The target here is a DNA alkylation repair enzyme, or possibly one domain of it, from a family that deals with alkylation damage in DNA. The binder is a 66-residue minibinder.

Target sequence: MEAPEILAALRTQANPVDVAGMARYGISTNGTLGVPVKALRELAKSIGRDHRLALDLWDSGIHEARILATIIDDPALVTKRQMDRWARDFDSWDVCDQACQNLFRYTPHAWEMAAKWSAARPEFVRRTGFALMAGLAVKSKSAPREYFESFLPLIAAASTDPRNMVKKSVAWARRTVTHRLAMSNS

Starting binder sequence: MTFEEYEALSPEEKFNFFEFMRDNGFDLFMDFVDALTLEQKRKLKKDVKKAGFDELLALFDGVDDQ

Backbone model:
């Protein structure tokens, strides 16, 4: 399936009632079609892994196409340059968090980019650093304890950032990283 | 959603709520939890643990498993 066919399919599934429901959960409605993530995951099953298609879907700028791109991309083919480019494109917290959970935490670059982004100045890029730390803390069962310990000073350094998107992600990272470290002590 | 609305959900609807929160971002779930009383947090944490959403358990800051 090619990007134009997928984009057309997403537009036919646009639902103003579902958009209102997304707003109830605090999800951005700006530029969204109202297609729930569950439906995007179902569509992704028929597509499988497709790195080139993920890039094309991302470049459309459509909210749900970008979430779908994060589901169908191949983590082994994702580069640091792509991760930086996508992080700079974020304009809503839900796409940022979806990218971290669906894609970035499974890449070989996840640990390096989490640390790098945690020091970044743009609000959503910095949020992505901490959202990625949280995703790693939840998912990485075999990672060395010292990798998570290295996040603690980065989390502390960002605790004074007053920007809401960063504050929330810092709190998220703190809770998940400290919980993961507590679990690994046993 | 209020905690009263959450409590009114069926077991299947509660499972779908946890699945949504796990898949779409912990930020929403953290906000929901932080708005609850300690008693409500204990009830919610028990439901999350029973449903097997261990990823969400990390977000209950200062809530005892008692």
């Amino acid at each position: 399936m090619e990007a134009p066919e997928i984009l057309a399919a997403l537009r036919t599934q646009a639902n103003p009632v579902d958009v209102a429901g997304m707003a109830r959960y605090g999800i951005s409605t700006n530029g969204t079609l109202g297609v729930p993530v569950k439906a995007l995951r179902e569509l992704a099953k028929s597509i499988g892994r497709d790195h080139r298609l993920a890039l094309d879907l991302w470049d459309s700028g459509i909210h749900e196409a970008r979430i779908l791109a994060t589901i169908i991309d191949d983590p082994a083919l994702v580069t640091k340059r792509q991760m930086d480019r996508w992080a700079r494109d974020f304009d809503s917290w839900d796409v940022c968090d979806q990218a971290c959970q669906n894609l970035f935490r499974y890449t070989p670059h996840a640990w390096e980019m989490a640390a790098k982004w945690s020091a970044a100045r743009p609000e959503f890029v910095r949020r992505t650093g901490f959202a990625l730390m949280a995703g790693l803390a939840v998912k990485s069962k075999s990672a060395p304890r010292e990798y998570f310990e290295s996040f603690l000073p980065l989390i502390a350094a960002a605790s004074t950032d007053p920007r809401n998107m960063v504050k929330k992600s810092v709190a998220w990272a703190r809770r998940t990283v400290t919980h993961r470290l507590a679990m690994s002590n046993s | 959603m209020t905690f009263e609305e959450y409590e009114a959900l069926s077991p299947e609807e509660k499972f779908n709520f946890f699945e949504f929160m796990r898949d779409n971002g912990f930020d929403l779930f953290m906000d929901f939890v932080d708005a609850l009383t300690l008693e409500q947090k204990r009830k919610l944490k028990k439901d999350v643990k029973k449903a097997g959403f261990d990823e969400l358990l990390a977000l209950f800051d200062g809530v005892d498993d008692q």

The site lies mostly on target helices, with a short loop at Gly26 and Ile27. It mixes greasy and aromatic residues (Tyr25, Val37, Trp93, Val138, Trp172) with many basic ones (Arg41, Arg105, Arg127, Lys168, Arg175), plus acidic Asp94 and Asp97. The starting binder meets it mainly with helix 2, whose Phe20, Phe26, Leu28 and Met30 cover the greasy parts while Asp23, Asp27, Asp31 and Asp34 pair with basic residues. Helix 4 adds Glu55, Ala58 and Leu59. All structures and effects below are computed, and none has been confirmed by experiment. Each design is compared with the working design, meaning the best one so far.

The first design makes two changes, Asn24Glu on helix 2 and Ala58Val on helix 4. It is predicted to destabilize the complex, so the starting binder remains the working design. Before the changes, binder Asn24 packs against target Val37, and binder Ala58 sits against target Thr176 and His179. Neither new side chain is placed with confidence, so the contacts don't explain the loss, and the two changes can't be told apart.

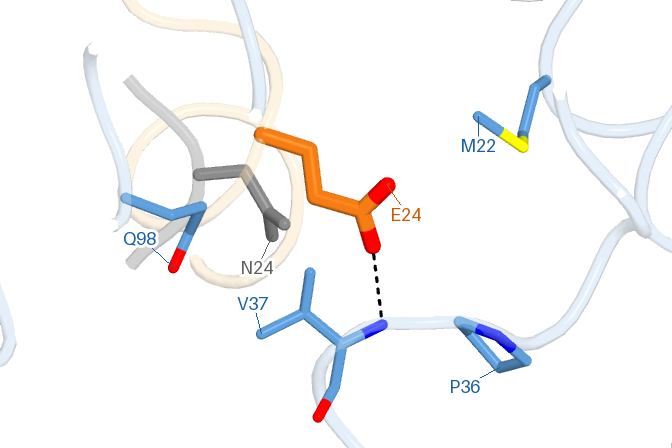
Close-up of Asn24Glu, with the old side chain in gray, the new one in orange and target residues Met22, Pro36, Val37 and Gln98 in blue. In every panel, a dashed line is a polar contact in that particular model; only those that persist from model to model count as bonds in the text.

Next come Phe20Leu on helix 2 and Asp61Gly in the loop after helix 4. Predicted affinity increases, and this becomes the working design. Leu20 still packs on target Tyr25 and now reaches target Ile27 as well. Gly61 gives up a salt bridge with target Arg174 and packing on Arg175. Elsewhere, binder Met1 and Phe17 move onto Tyr25, while Leu28 loses Tyr25 and Trp93. A plausible reading is that a smaller greasy side chain at 20 leaves room for these neighbors, though the pair was only tried together.

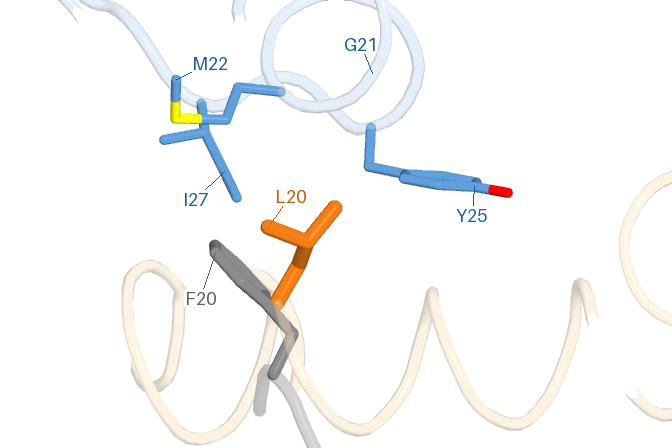
Close-up of Phe20Leu beside target residues Gly21, Met22, Tyr25 and Ile27.

Another design pairs Asn24Asp with Leu59Met on helix 4. The complex is predicted to be less stable, and the working design stays put. Binder Asn24 had been packing on target Ile27; Asp24 packs on Val37 instead and hydrogen-bonds to target Gln98. Met59 keeps Leu59's packing on target Trp172 and adds a hydrogen bond from its backbone to Arg175. These local contacts look fine, so they don't account for the result. What does disappear is the packing of binder Met1 and Phe17 on Tyr25, and either change could be involved.

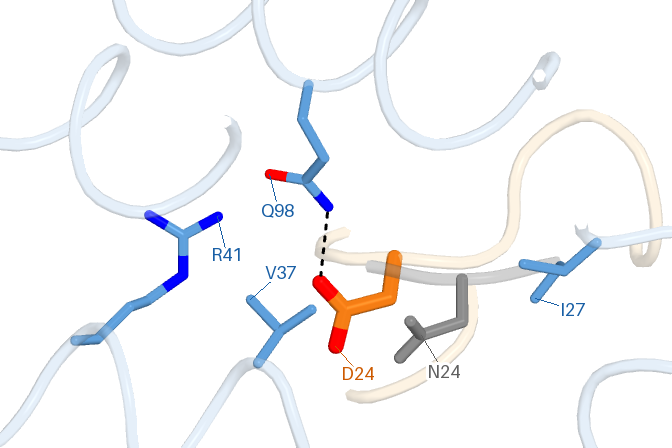
Close-up of Asn24Asp with target residues Ile27, Val37, Arg41 and Gln98.

Now a single change, Ala58Ser. This one is predicted to stabilize the complex and is carried forward. Ala58 only packs on target Thr176, whereas Ser58 hydrogen-bonds to target Trp172. Since nothing else changes in the sequence, the gain belongs to this position, probably because a small polar side chain can make a bond that alanine cannot. Binder Asp27 and Asp54 also pick up salt bridges, with target Lys168 and Lys139.

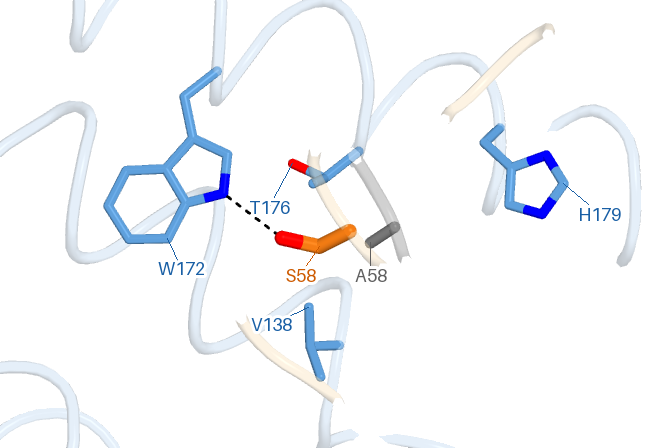
Close-up of Ala58Ser with target residues Val138, Trp172, Thr176 and His179.

The following design combines Asp23Glu and Phe26Met, both on helix 2. Predicted affinity decreases sharply, and the changes are dropped. Yet Glu23 keeps every contact Asp23 had: packing on target Val37, a salt bridge with Arg41 and a backbone hydrogen bond to Gln98. Met26 still packs on Trp172, as Phe26 did. The charge at 23 is unchanged, so the longer side chain may be the problem, but the listed contacts don't show it.

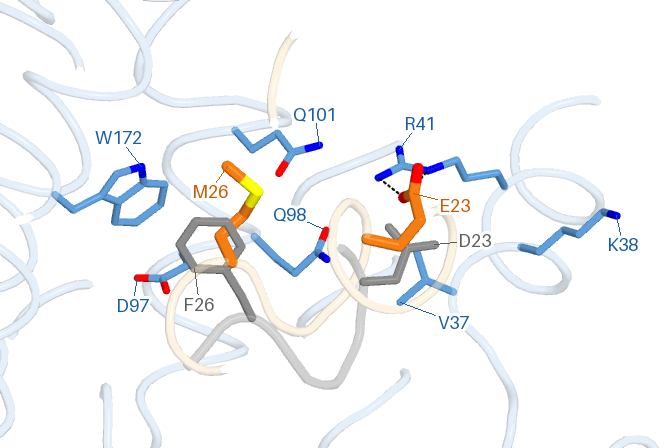
Close-up of Asp23Glu and Phe26Met with target residues Val37, Lys38, Arg41, Asp97, Gln98, Gln101 and Trp172.

Asp27His and Ser58Gly come together in the next design. The complex is predicted to be strongly destabilized, leaving the working design as it was. Asp27 forms salt bridges with target Arg127 and Lys168, despite sitting near the like-charged Asp97. His27 keeps only a hydrogen bond to Arg127, along with packing on Trp93, Met165 and Lys168. Gly58, having no side chain to offer, loses the hydrogen bond to Trp172. Losing an acid that faces two basic residues is a likely part of the cost, but the split between the two changes is unknown.

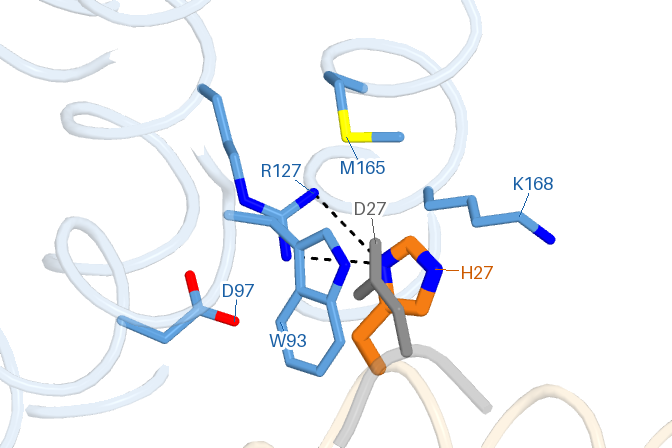
Close-up of Asp27His with target residues Trp93, Asp97, Arg127, Met165 and Lys168.

Three helix 2 changes follow: Arg22Gln, Phe26Met and Leu28Ile. With them, the complex is predicted to be more stable, and this is the new working design. Arg22 sits close to target Arg41, a like charge; neutral Gln22 removes that clash and makes only light contact with Gln98 and Gln101. Met26 again packs on Trp172, and Ile28 keeps Leu28's contact with Ile27 while giving up Gly26. Binder Asn24 gains a hydrogen bond to target Asp94, but Asp27 loses its salt bridge with Lys168. Relief of the repulsion at 22 may help, though no single change can claim the gain. Met26 is evidently acceptable in this company.

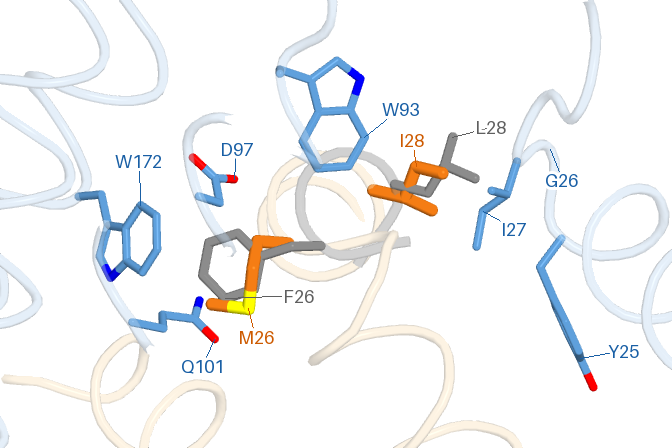
Close-up of Phe26Met and Leu28Ile with target residues Tyr25, Gly26, Ile27, Trp93, Asp97, Gln101 and Trp172.

Ile28Val is tried alone. It is predicted to destabilize the complex, and Ile28 stays. Ile28 packs on target Ile27; Val28 loses that and only grazes Tyr25 and Trp93. The shorter side chain probably fills this greasy spot less well.

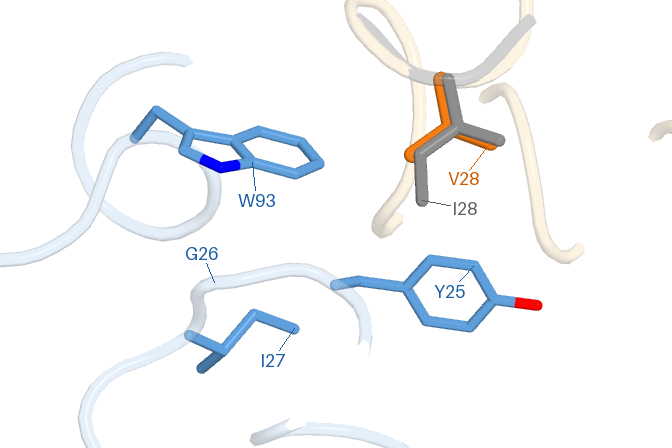
Close-up of Ile28Val with target residues Tyr25, Gly26, Ile27 and Trp93.

The same position then receives a much larger residue, Ile28Tyr, alongside Glu55His on helix 4. Predicted affinity decreases, so neither change is kept. Tyr28 packs on target Tyr25 rather than Ile27. Glu55 packs on target Gln101 and forms a salt bridge with Arg105; His55 touches both and hydrogen-bonds to Arg105, but the salt bridge is gone. Losing the negative charge opposite an arginine is a reasonable suspect, with Tyr28 equally open to blame.

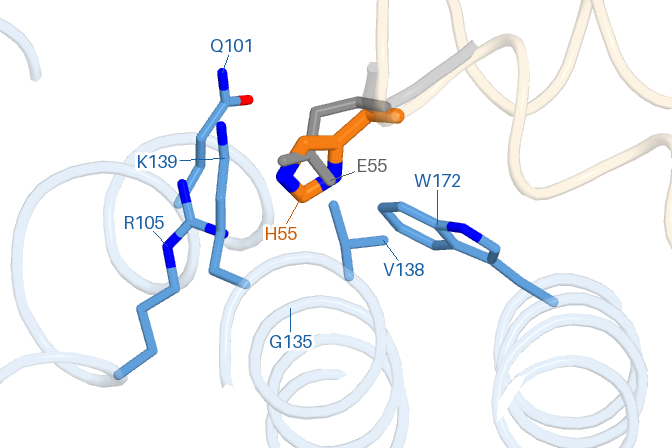
Close-up of Glu55His with target residues Gln101, Arg105, Gly135, Val138, Lys139 and Trp172.

Leu20Glu, Glu55Ile and Ser58Ala form the next set. The predicted loss of stability is large, and the working design is unchanged. Leu20 packs on target Met22, Tyr25 and Ile27, while Glu20 holds no lasting contact there; Met1, Phe17 and Met21 of the binder also leave Tyr25. Ile55 packs on Gln101, Val138 and Trp172 but loses the salt bridge with Arg105, and Ala58 loses the hydrogen bond to Trp172. A charged side chain in the greasy patch at 20 is a likely contributor, not a proven sole cause.

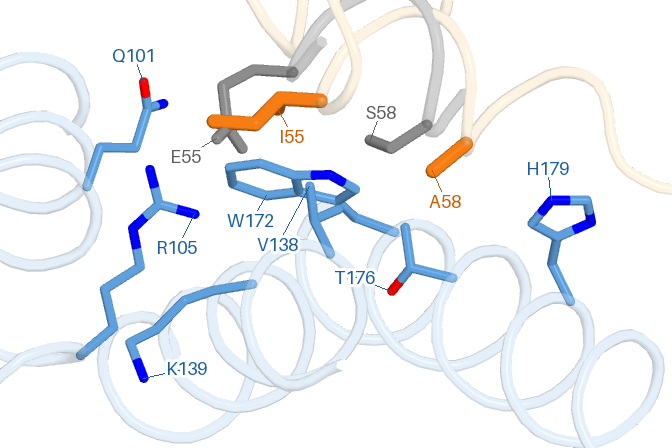
Close-up of Glu55Ile and Ser58Ala with target residues Gln101, Arg105, Val138, Lys139, Trp172, Thr176 and His179.

Then Lys45Arg on helix 3 is paired with Asp54Leu on helix 4. Predicted affinity increases, and both changes are carried forward. Position 45 makes no steady target contact before or after. Asp54 gives up its salt bridge with target Lys139, and Leu54 only brushes Val138 and Lys139. Binder Ile28 gains packing on Trp93, while Asp27 loses a backbone hydrogen bond to Lys168. The contacts don't clearly explain the improvement.

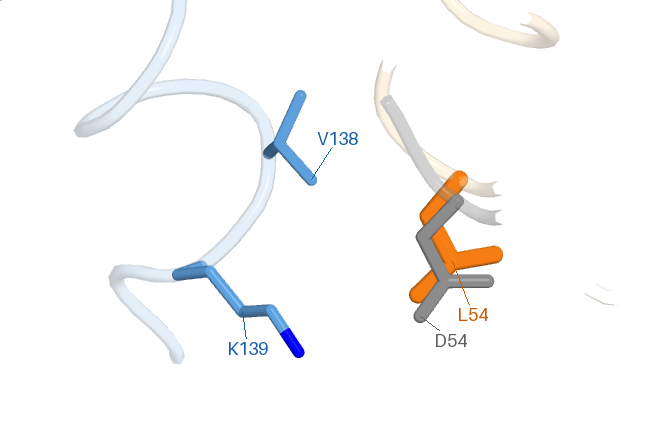
Close-up of Asp54Leu with target residues Val138 and Lys139.

Ser58Thr is next, on its own. It is predicted to destabilize the complex severely, so Ser58 remains. Thr58 keeps the hydrogen bond to target Trp172 and the packing on Thr176, and even adds Val138. Elsewhere, though, Glu19 loses its salt bridge with Arg41 and Asn24 its hydrogen bond to Asp94. The added bulk may be too much for this spot.

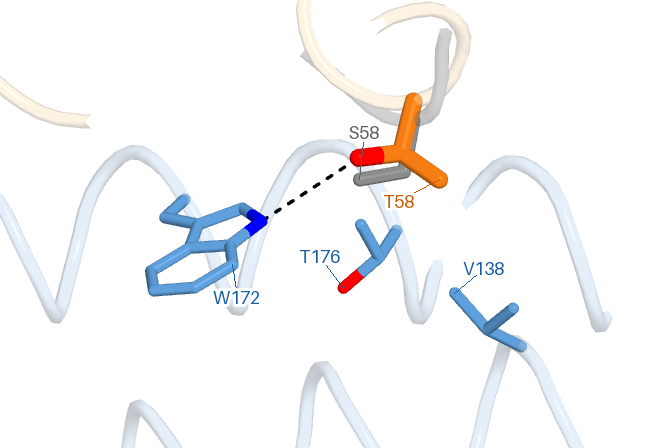
Close-up of Ser58Thr with target residues Val138, Trp172 and Thr176.

Phe15Tyr, on helix 2, is another single change. The predicted stability is essentially unchanged, and the working design stands. Neither side chain has a steady contact with the target, which fits the flat result.

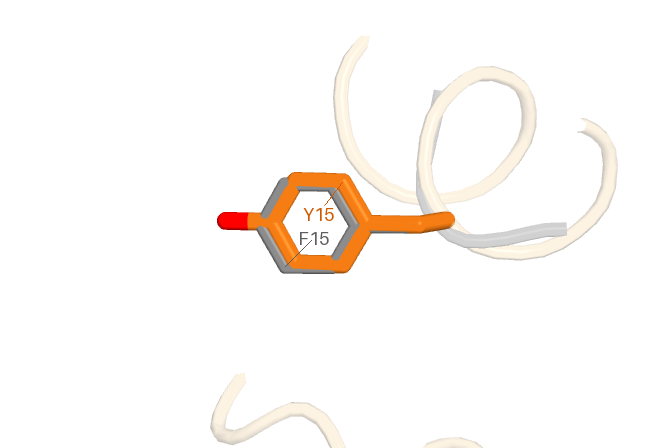
Close-up of Phe15Tyr, with no target residue near enough to be drawn.

Asn16Asp on helix 2 is combined with Arg42Lys on helix 3. Predicted affinity barely moves, and neither change is adopted. Both positions lack steady target contacts before and after.

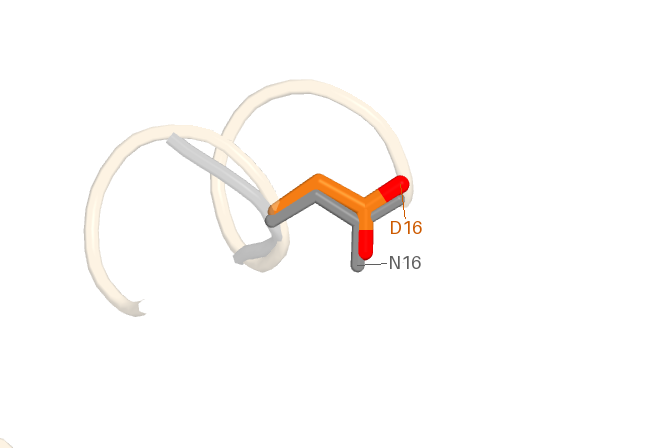
Close-up of Asn16Asp, with no target residue near enough to be drawn.

Finally, Tyr6Phe on helix 1 joins Phe15Tyr and Asn16Asp. Again the complex is predicted to be about as stable as before, so the working design holds. None of the three positions steadily touches the target with either residue.

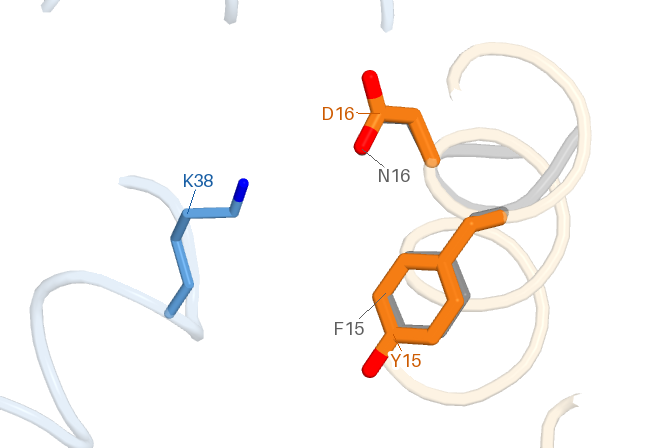
Close-up of Asn16Asp and Phe15Tyr, with target residue Lys38 drawn.

The best design overall is therefore the one that introduced Lys45Arg and Asp54Leu, and its predicted affinity is far above that of the starting binder.

Final binder sequence: MTFEEYEALSPEEKFNFFELMQDNGMDIFMDFVDALTLEQKRKLRKDVKKAGFLELLSLFGGVDDQ

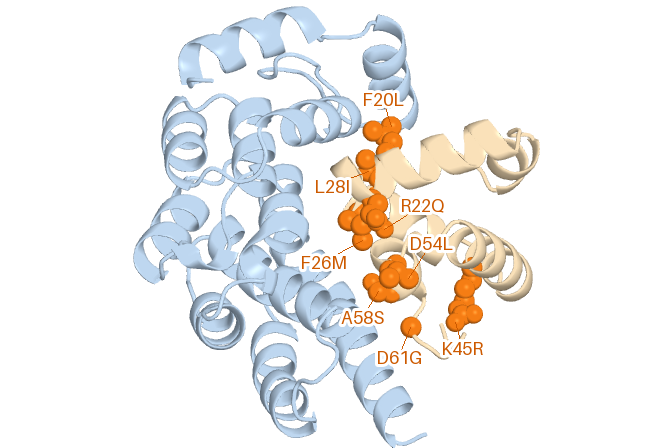
The whole final complex, with the target in pale blue, the binder in pale orange and the side chains that differ from the start as orange spheres.

So what does this target want? The predictions favor a greasy helix 2 face with acids placed among it. Leu20 suits the patch around target Tyr25 and Ile27, and a charge there looks risky. At 28, isoleucine is preferred: valine alone does worse, and tyrosine does worse in a pair. Met26 and Met30 cover Trp172, though Met26 appears in both a losing and a winning combination.

For the basic residues, keep Asp23 and Asp27, and Glu55 opposite Arg105; every replacement tried at these positions loses, though always in company. Asp31 and Asp34 pair with Lys168 and Arg175 but were never varied. Asn24 is best left neutral, since both acids tried there came in losing pairs. Avoid a positive charge at 22, near Arg41, with the caution that Arg22Gln was never tested alone.

Position 58 gives the clearest lesson: serine beats alanine and threonine in single changes, so small and polar is favored. Leu59 beside it packs on Trp172 and is worth keeping. Positions 6, 15, 16 and 42 have little predicted effect on binding, so they are poor places to look for affinity.